A tyrosine near the end of a helix is the landmark of this site: an aromatic ring with a polar tip, offering a binder both a surface to pack on and a hydrogen-bonding group. The target is the single-stranded DNA-binding protein from Clostridium, or perhaps one domain of it. Such proteins coat exposed single DNA strands. The binder is an antibody Fv, with a heavy-chain domain (VH) and a light-chain domain (VL).

Every structure and every binding verdict here is computed, not measured at the bench.

Target sequence: MNKVYLIGRVTRDLELQHYGTSKRSYIQFTLAVNEYNSATKQDSTNFINVVAFDRKAEILSQYITKGHKLSIQGKIRTGSYFDKNNEKKYTVDIILDDFNFIDNKPNVI
Starting binder, VH then VL: VH: EVKLLESGPGLVAPSESLSITCTISGFSSTSYRVSWIRQPPGKGLEWLGVIYPRGTAWFNSLFKSRLSITRDNSKSQVFLEMDSLQTDDTAMYYCAKIASPGIMDYWGQGTSVTVSS VL: EIVMTQSPKFMSTSIGDRVNITCKATQNIDQFLTWYQQKPGQSPQALIFLASQRYTGVPARFTGSGSGTDFTLTINNVKSEDLADYFCLQNVTIENTFGSGTKLEIK

Predicted structure:
């Protein structure tokens, strides 16, 4: 089983992107997820990378703006790549399966 | 007060190009999306495309080969360009600001474009 | 492509009446439907978003309902200022689609 549930705020406005040469569309965005750490008695923020595809990406890119609170469910995807210095870098993304709006107010400005 | 104003050529000959400027005022942010819509005389609304704050644009597939949408955030302007106009491109052309959740909440008054030989 | 079909195309009604305007989608669009009003000689104005939520300043006599493929805009107690064209819009896809339109006239 590979399942993740998150509630957080979108850190920037979303822009819909083309995926390759296909009709597929996608977005990548970061959720700011706040947690209270009972051991340190401090708030902390985790910045979680999320990828959505196709219909869900198109909806999100039209309905979500920076600061909007979003509930998501998805699965963890790990990966790696070599940067321009030929150093191996590791990535963790959430592949979005579903979402719910928490805030529905129109954007003021 | 948020305000959008379209400025276009009015009359265009067939096969020529159209260029319309949408000027947006009344707020300091440039983090908004803008849609373009047209309305032929006595007919319904036709969605043409949208541009995001960073310049990514998406188009109605019927017009995709003829349309260009760009923006200059320093001037709060968005530009619509359409090539190879024909008489059935005669319409009122609108720009509209998009608010969350996906609402075109402020529209310009429109600019009339007539394509006539 | 998602096609949005409105019914009726044309409606004549009397002040005080209740009017229903329907919008049908060729595919499921969940609740991602917006209604616009265009009075004669004016630009369109938003009425309803997310199928059922009134935009700021819209009178309570305008209500939206439906989900999936079938949607209704209801105007209760029609007033003379409601003379307009009415359009639905789907924005489930990035390529938005307006409905065919409904012209409302007041007798």
């Amino acid at each position: 089983m590979n399942k993740v549930y998150l509630i957080g705020r979108v850190t920037r406005d979303l822009e819909l992107q083309h995926y390759g040469t296909s009709k597929r569309s996608y977005i990548q965005f970061t959720l700011a997820v706040n947690e209270y750490n009972s051991a340190t008695k401090q708030d902390s923020t985790n910045f979680i990378n999320v990828v959505a595809f196709d219909r869900k990406a198109e909806i999100l890119s039209q309905y979500i703006t920076k600061g909007h609170k979003l509930s998501i469910q998805g699965k963890i995807r790990t990966g790696s790549y070599f940067d321009k210095n030929n150093e191996k870098k590791y990535t963790v993304d959430i592949i979005l399966d579903d979402f719910n709006f928490i805030d529905n107010k129109p954007n003021v400005i | 007060e948020v305000k959008l104003l379209e400025s276009g050529p009015g009359l265009v000959a067939p096969s020529e190009s159209l260029s319309i400027t949408c000027t947006i005022s009344g707020f300091s942010s440039t983090s908004y999306r803008v849609s373009w819509i047209r309305q032929p005389p006595g007919k319904g609304l036709e969605w043409l495309g949208v541009i995001y704050p960073r310049g990514t644009a998406w188009f109605n597939s019927l017009f995709k080969s003829r349309l260009s949408i760009t923006r200059d955030n320093s001037k709060s302007q968005v530009f619509l360009e359409m090539d190879s106009l024909q008489t059935d491109d005669t319409a009122m052309y609108y720009c509209a600001k998009i608010a969350s959740p996906g609402i075109m909440d402020y529209w310009g008054q429109g600019t009339s474009v007539t394509v006539s030989s | 492509e998602i096609v949005m079909t409105q019914s009726p195309k044309f409606m004549s009604t009397s002040i005080g009446d209740r009017v229903n305007i329907t919008c049908k989608a060729t595919q499921n669009i969940d609740q991602f439907l917006t209604w616009y009003q265009q009075k004669p000689g004016q630009s369109p104005q938003a009425l309803i978003f997310l199928a059922s939520q009134r935009y700021t300043g819209v009178p309570a006599r305008f209500t939206g309902s439906g989900s999936g493929t079938d949607f209704t805009l209801t105007i209760n107690n029609v007033k003379s200022e409601d003379l307009a064209d009415y359009f639905c819009l789907q924005n489930v896809t990035i390529e938005n689609t307006f409905g065919s339109g409904t012209k409302l006239e007041i007798k």

Residues are numbered sequentially along each chain. The landmark is target Tyr63. Around it lie target Gln62, Pro106 and Arg55, with the loop from Asp13 to His18 to one side. Each trial alters the current lead, which at first is the starting binder.

Trial 1: VH Thr56→Arg + VL Asn91→Leu

Q: VH Thr56, in CDR-H2, hydrogen-bonds to target Glu15. VL Asn91, in CDR-L3, packs on target Tyr63 and hydrogen-bonds to it, while its backbone bonds to Gln62. Would VH Thr56→Arg + VL Asn91→Leu hurt how this binder sticks to the target?

A: No, the prediction shows no real effect, and the current lead stays. Arg56 only grazes Glu15 and its neighbors. Leu91 keeps the Gln62 bond and the packing on Tyr63 but loses the hydrogen bond to Tyr63. Perhaps the greasy contact makes up for the lost polar one.

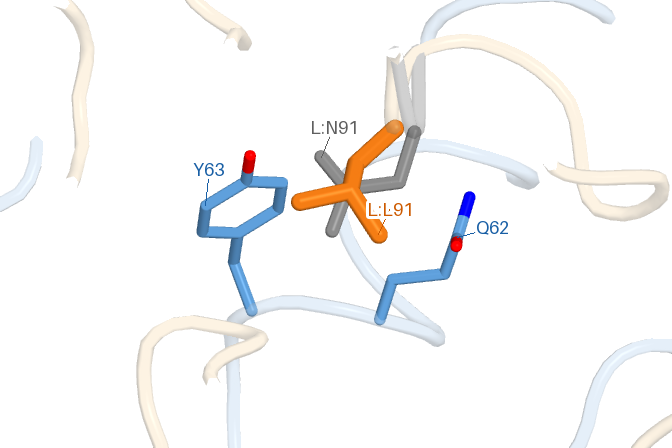
VL Asn91→Leu beside target Gln62 and Tyr63, with the old side chain gray, the new one orange and the target's residues blue. These views use one predicted model apiece and draw its polar contacts as dashes; only those that persist from model to model count as bonds in the text.

Trial 2: VH Arg54→Lys + VH Lys97→Arg + VL Phe49→Lys

Q: VH Arg54, in CDR-H2, forms a salt bridge with target Glu15, though target Arg12 is also close. VH Lys97, in CDR-H3, makes slight contact with Ile109, and the framework residue VL Phe49 packs on Pro106. Tag the VH Arg54→Lys + VH Lys97→Arg + VL Phe49→Lys variant: better, worse or tie?

A: Worse, by a large predicted margin; the current lead stays. The model settles on no reliable placement, so there are no new contacts to read. One plausible cost is putting a charged lysine where a phenylalanine met a proline.

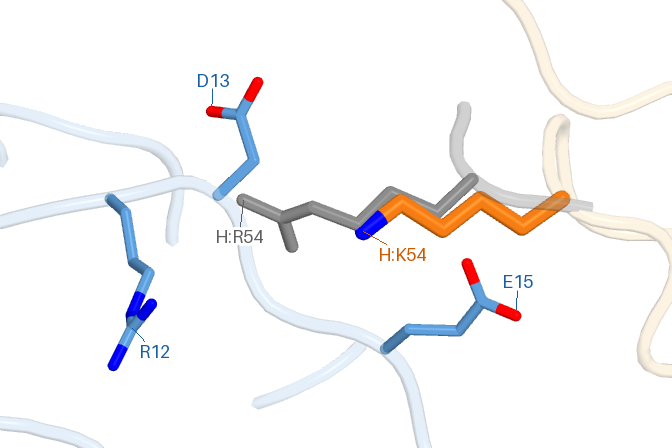
VH Arg54→Lys near target Arg12, Asp13 and Glu15.

Trial 3: VH Ser29→Asp + VH Ser100→Phe + VL Phe32→Tyr

Q: VH Ser29, in CDR-H1, has no steady contact. VH Ser100, in CDR-H3, uses its side chain to hydrogen-bond to the backbone of target Tyr63. VL Phe32, in CDR-L1, packs on Ile59, Tyr63 and Phe101. Does VH Ser29→Asp + VH Ser100→Phe + VL Phe32→Tyr improve binding, or is it a liability?

A: It is predicted to improve binding, and this variant becomes the current lead. Phe100 now packs across a wide patch, including Tyr63, His68, Phe101 and Pro106. Tyr32 keeps all of Phe32's contacts, and Asp29 still has none. The broad new aromatic contact may explain the gain, but the three changes were not separated.

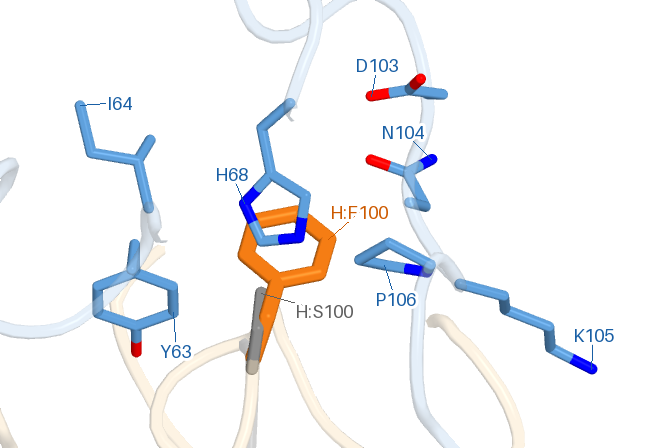
VH Ser100→Phe among target Tyr63, Ile64, His68, Asp103, Asn104, Lys105 and Pro106.

Trial 4: VL Asn28→Arg + VL Gln53→Asn + VL Tyr55→Trp

Q: VL Asn28, in CDR-L1, hydrogen-bonds to target Arg55 through its backbone. In CDR-L2, VL Gln53 has a marginal contact with Asn104 and VL Tyr55 has no steady one. Is the VL Asn28→Arg + VL Gln53→Asn + VL Tyr55→Trp variant a stronger binder?

A: No, it is predicted to be much weaker, so the current lead stays. The variant's pose is too uncertain to yield contacts. Arg28 would bring positive charge close to the positive Arg55, which may be part of the trouble.

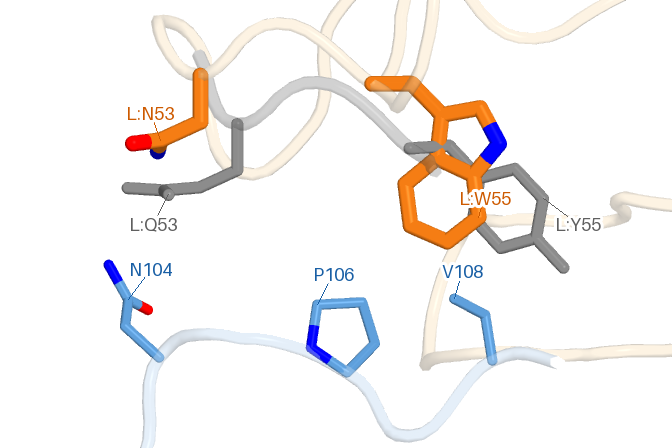
VL Tyr55→Trp and VL Gln53→Asn near target Asn104, Pro106 and Val108.

Trial 5: VH Thr56→Asp + VL Asn91→Phe

Q: The positions from trial 1 return, with VH Thr56 still bonded to target Glu15 and VL Asn91 still bonded to Gln62 and Tyr63. Could I trouble you to assess whether VH Thr56→Asp + VL Asn91→Phe turns this binder into a better or a worse one?

A: A much worse binder, by prediction; the current lead is unchanged. Again there is no dependable pose to inspect. Asp56 would set one negative charge near another, Glu15, which may contribute. The role of Phe91 can't be separated.

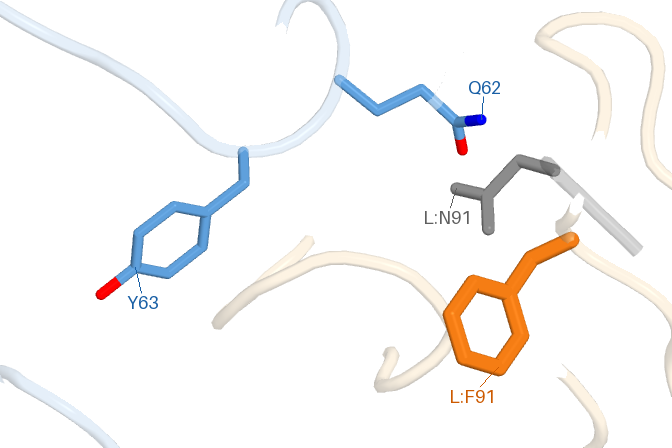
VL Asn91→Phe beside target Gln62 and Tyr63.

Trial 6: VL Asp30→Trp + VL Thr56→Ala + VL Ile94→Asn

Q: VL Asp30, in CDR-L1, forms a salt bridge with target Arg55. VL Thr56, in CDR-L2, has no steady contact. VL Ile94, in CDR-L3, packs on Leu16, Glu58 and Gln62, and its backbone bonds to Glu58. Would VL Asp30→Trp + VL Thr56→Ala + VL Ile94→Asn hurt how this binder sticks to the target?

A: Yes, it is predicted to hurt badly, and the current lead stays. Trp30 has only a glancing contact with Arg55. Asn94 keeps the backbone bond and the Leu16 packing but loses its packing on Glu58 and Gln62. Losing the negative charge opposite Arg55 is a likely factor.

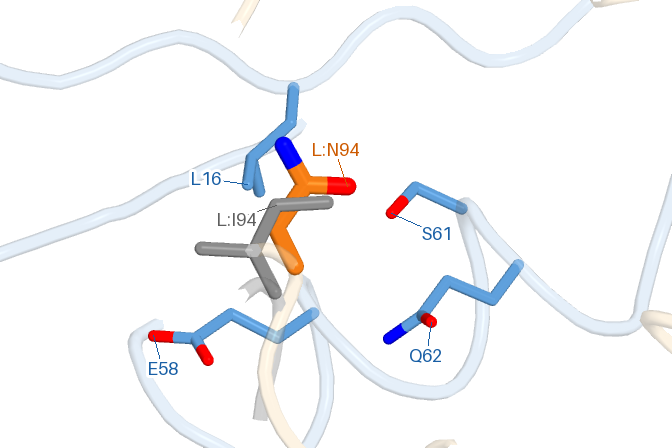
VL Ile94→Asn near target Leu16, Glu58, Ser61 and Gln62.

Trial 7: VH Pro53→His + VH Trp58→Met + VL Tyr55→Ile

Q: In CDR-H2, VH Pro53 lightly touches target Glu15, while VH Trp58 packs on Leu16, Gln17 and His18 and hydrogen-bonds to the backbone of Leu16. VL Tyr55 has no steady contact. Tag the VH Pro53→His + VH Trp58→Met + VL Tyr55→Ile variant: better, worse or tie?

A: Worse, and far worse by prediction; the current lead holds. No trustworthy pose emerges. Methionine can't replace tryptophan's large ring or its side-chain hydrogen bond, which may matter here.

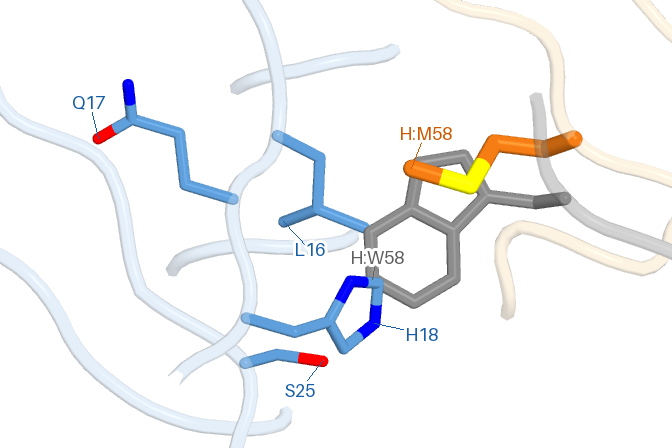
VH Trp58→Met near target Leu16, Gln17, His18 and Ser25.

Trial 8: VH Arg54→Leu + VH Gly102→Phe + VL Asn91→Glu

Q: VH Arg54 packs on target Glu15 and bonds to it through its backbone, with Arg12 nearby. VH Gly102, in CDR-H3, shares a backbone-to-backbone hydrogen bond with Gln62. VL Asn91 contacts Gln62 and Tyr63 as before. Does VH Arg54→Leu + VH Gly102→Phe + VL Asn91→Glu improve binding, or is it a liability?

A: It is a liability, with a large predicted loss, so the current lead stays. Leu54 keeps the contacts with Glu15. Phe102 packs on Tyr63 but gives up the Gln62 bond, and Glu91 keeps only its backbone bond to Gln62. The lost contacts at Gln62 and Tyr63 may account for some of the damage.

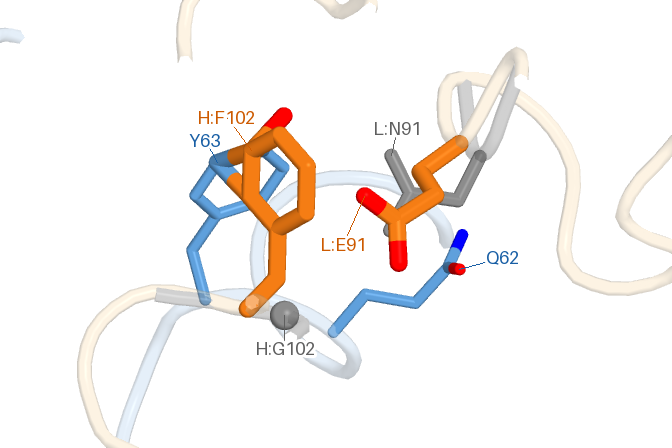
VL Asn91→Glu and VH Gly102→Phe beside target Gln62 and Tyr63.

Trial 9: VH Tyr52→Lys + VL Asp30→Gln + VL Gln53→Ser

Q: VH Tyr52, in CDR-H2, packs on target Leu14, Glu15 and Ser61 and hydrogen-bonds to Ser61. VL Asp30 holds its salt bridge with Arg55, and VL Gln53 just reaches Asn104. Is the VH Tyr52→Lys + VL Asp30→Gln + VL Gln53→Ser variant a stronger binder?

A: No, it is predicted to be a much weaker one; the current lead stays. The model offers no firm pose. Glutamine carries no charge to pair with Arg55, and lysine lacks an aromatic ring; either loss could contribute.

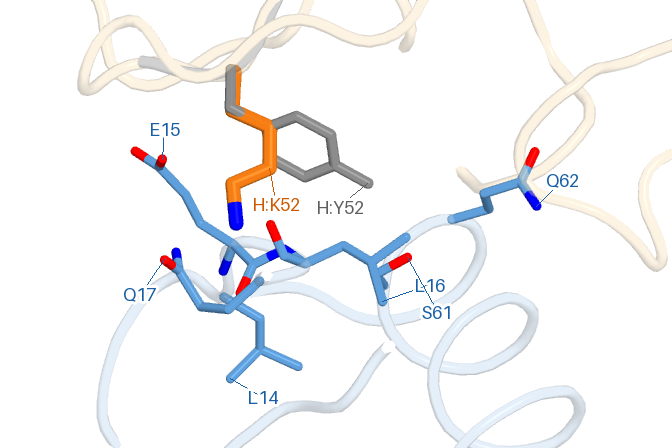
VH Tyr52→Lys, laid onto the earlier design's pose, near target Leu14, Glu15, Leu16, Gln17, Ser61 and Gln62.

Trial 10: VH Trp58→Ser + VH Phe100→Asn + VL Phe49→Tyr

Q: VH Trp58 packs on target Leu16, Gln17 and His18, and VH Phe100 covers the wide patch around Tyr63 and Pro106. VL Phe49 now has only a faint contact with Asn104. Could I trouble you to assess whether VH Trp58→Ser + VH Phe100→Asn + VL Phe49→Tyr turns this binder into a better or a worse one?

A: A worse binder, according to the prediction, and the current lead stays. Ser58 has no steady contact. Asn100 hydrogen-bonds to Thr65 and His68 but covers a smaller patch. Tyr49 gains a hydrogen bond to the backbone of Asn104 and packs on Pro106. These gains apparently don't offset the two lost aromatic side chains.

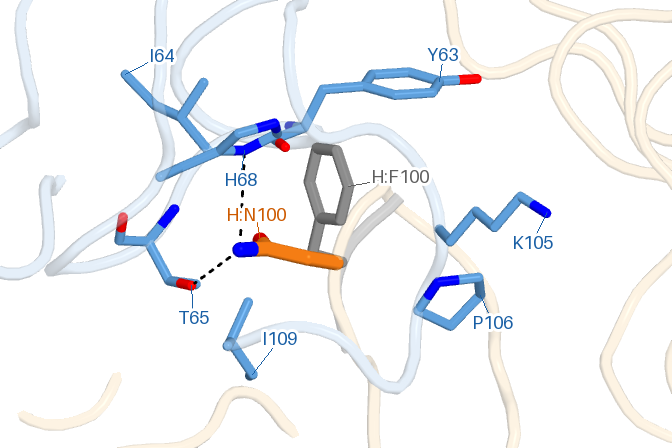
VH Phe100→Asn among target Tyr63, Ile64, Thr65, His68, Lys105, Pro106 and Ile109.

Trial 11: VH Arg33→Ile + VH Phe100→Met

Q: VH Arg33, in CDR-H1, packs on target Gln62 and hydrogen-bonds to the backbone of Ser61 and Gln62. VH Phe100 still covers its wide patch. Would VH Arg33→Ile + VH Phe100→Met hurt how this binder sticks to the target?

A: Yes, a large loss is predicted; the current lead stays. With no settled pose, new contacts can't be described. Isoleucine's side chain cannot hydrogen-bond, so the arginine's bonds would be lost, a probable part of the cost.

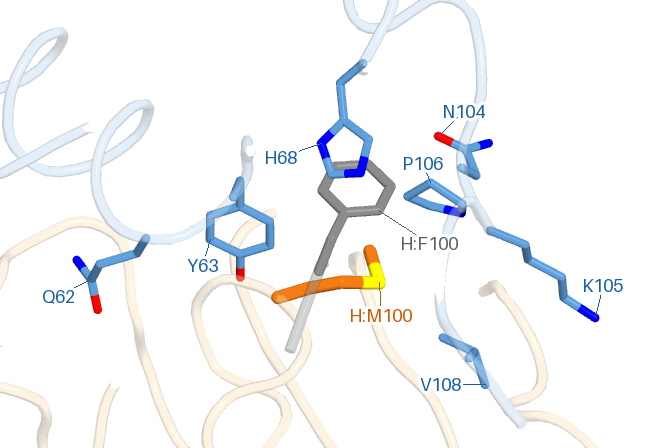
VH Phe100→Met, laid onto the earlier design's pose, near target Gln62, Tyr63, His68, Asn104, Lys105, Pro106 and Val108.

Trial 12: VH Phe100→Ser + VH Pro101→Met

Q: VH Phe100 has its broad packing, and its neighbor VH Pro101 packs on target Tyr63. Tag the VH Phe100→Ser + VH Pro101→Met variant: better, worse or tie?

A: Better, by prediction, and this variant becomes the current lead. Ser100 packs on Thr65 and hydrogen-bonds to the backbone of Asn107. Met101 packs on Tyr63, Phe101 and Asn104 and adds a backbone-to-backbone bond with Tyr63. Methionine's long, nonpolar side chain may take over some of the packing that Phe100 supplied.

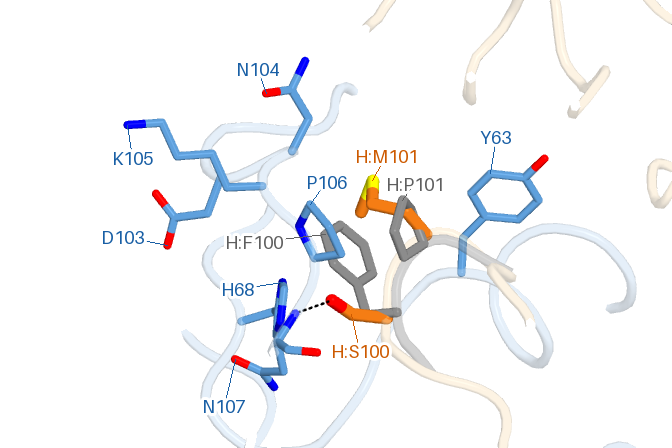
VH Phe100→Ser and VH Pro101→Met near target Tyr63, His68, Asp103, Asn104, Lys105, Pro106 and Asn107.

Trial 13: VH Tyr52→Phe + VL Asn91→Ser + VL Thr93→Asp

Q: VH Tyr52 packs on target Leu14, Glu15 and Ser61 and hydrogen-bonds to Ser61. VL Asn91 bonds to Gln62 and Tyr63. VL Thr93, in CDR-L3, bonds to Gln62 through its backbone. Does VH Tyr52→Phe + VL Asn91→Ser + VL Thr93→Asp improve binding, or is it a liability?

A: It is predicted to improve binding, and this variant becomes the current lead. Phe52 loses the Ser61 hydrogen bonds but also packs on Leu16. Ser91 keeps every contact of Asn91. Asp93 forms a salt bridge with Arg55, while the one from VL Asp30 disappears. The nonpolar ring beside two leucines may help, though no single change can be credited.

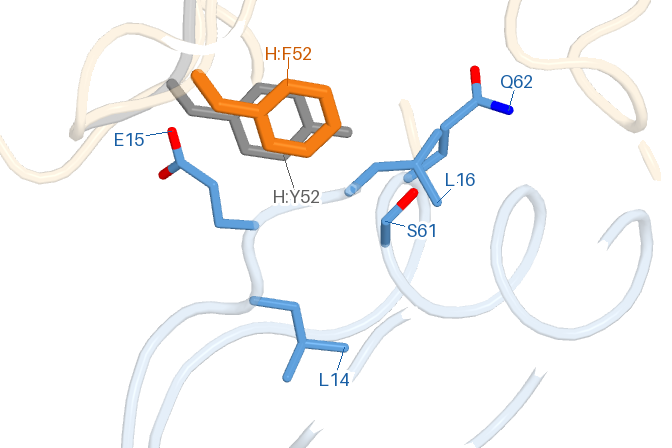
VH Tyr52→Phe near target Leu14, Glu15, Leu16, Ser61 and Gln62.

Trial 14: VH Ser31→Arg + VH Ala99→Asp + VH Met101→Leu

Q: VH Ser31, in CDR-H1, hydrogen-bonds to target Asp13. VH Ala99 has faint contact with Gln62 and Asn107. VH Met101 packs on Tyr63, Asn104 and Pro106 and pairs with the Tyr63 backbone. Is the VH Ser31→Arg + VH Ala99→Asp + VH Met101→Leu variant a stronger binder?

A: No, it is predicted to be weaker, so the current lead stays. Arg31 gains a salt bridge with Asp13, but Leu101 packs only on Pro106, and Asp99 has no steady contact. The Gln62 bond from VH Gly102 also goes. The lost CDR-H3 contacts probably outweigh the new salt bridge.

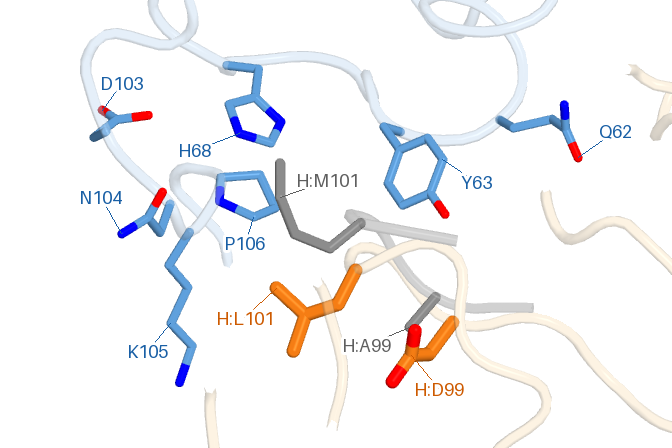
VH Met101→Leu and VH Ala99→Asp near target Gln62, Tyr63, His68, Asp103, Asn104, Lys105 and Pro106.

Trial 15: VH Ser31→Leu + VH Thr56→Val + VL Leu50→Phe

Q: VH Ser31 bonds to target Asp13. VH Thr56 packs on Glu15 and hydrogen-bonds to Glu15 and Gln17. VL Leu50, in CDR-L2, packs on Tyr63. Could I trouble you to assess whether VH Ser31→Leu + VH Thr56→Val + VL Leu50→Phe turns this binder into a better or a worse one?

A: A much worse binder, by prediction; the current lead stays. Leu31 scarcely meets Asp13. Val56 keeps its backbone bond and packing but loses the side-chain hydrogen bonds. Phe50 adds packing on Phe101. Swapping two polar side chains for greasy ones beside polar target residues may explain part of the loss.

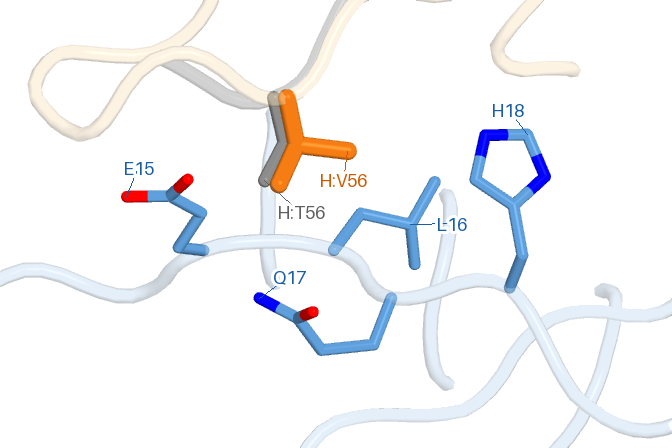
VH Thr56→Val near target Glu15, Leu16, Gln17 and His18.

The overall best

The trial 13 variant finishes as the best design, predicted to bind far better than the starting binder. Position 100 of VH is serine again, as it was at the outset.

Final binder, VH then VL: VH: EVKLLESGPGLVAPSESLSITCTISGFSDTSYRVSWIRQPPGKGLEWLGVIFPRGTAWFNSLFKSRLSITRDNSKSQVFLEMDSLQTDDTAMYYCAKIASMGIMDYWGQGTSVTVSS VL: EIVMTQSPKFMSTSIGDRVNITCKATQNIDQYLTWYQQKPGQSPQALIFLASQRYTGVPARFTGSGSGTDFTLTINNVKSEDLADYFCLQSVDIENTFGSGTKLEIK

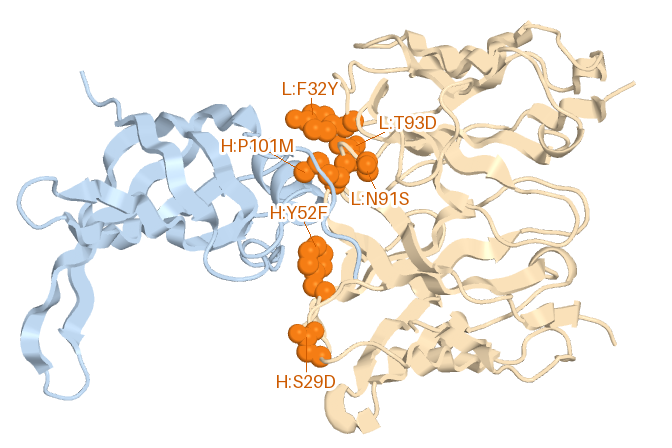
The whole final complex, with the target pale blue, the binder pale orange and the side chains that differ from the start shown as orange spheres.

What this target wants

Changes came in groups, so these lessons are what the predictions favor, not proven rules.

Around target Tyr63 and Pro106, they favor nonpolar or aromatic packing: phenylalanine or tyrosine at VL 32, and methionine at VH 101. VH 100 depends on its neighbors, since both phenylalanine and serine appear in improved variants. At VL 91, small polar asparagine or serine suits Gln62 and Tyr63; leucine ties in its pair, while phenylalanine and glutamate appear only in large losses.

Target Arg55 favors an acid on VL, at position 30 or 93. Along Leu14 to His18, keep an aromatic ring at VH 52 and tryptophan at VH 58. Near Glu15, keep arginine at VH 54 and threonine at VH 56; arginine at 56 is tolerated in its pair, but aspartate and valine fall in losing groups. Arginine at VH 33 is also worth keeping for Gln62.

Avoid lysine at VH 52 or VL 49, and don't count on a new salt bridge, such as the one to Asp13, to pay for packing lost at Tyr63.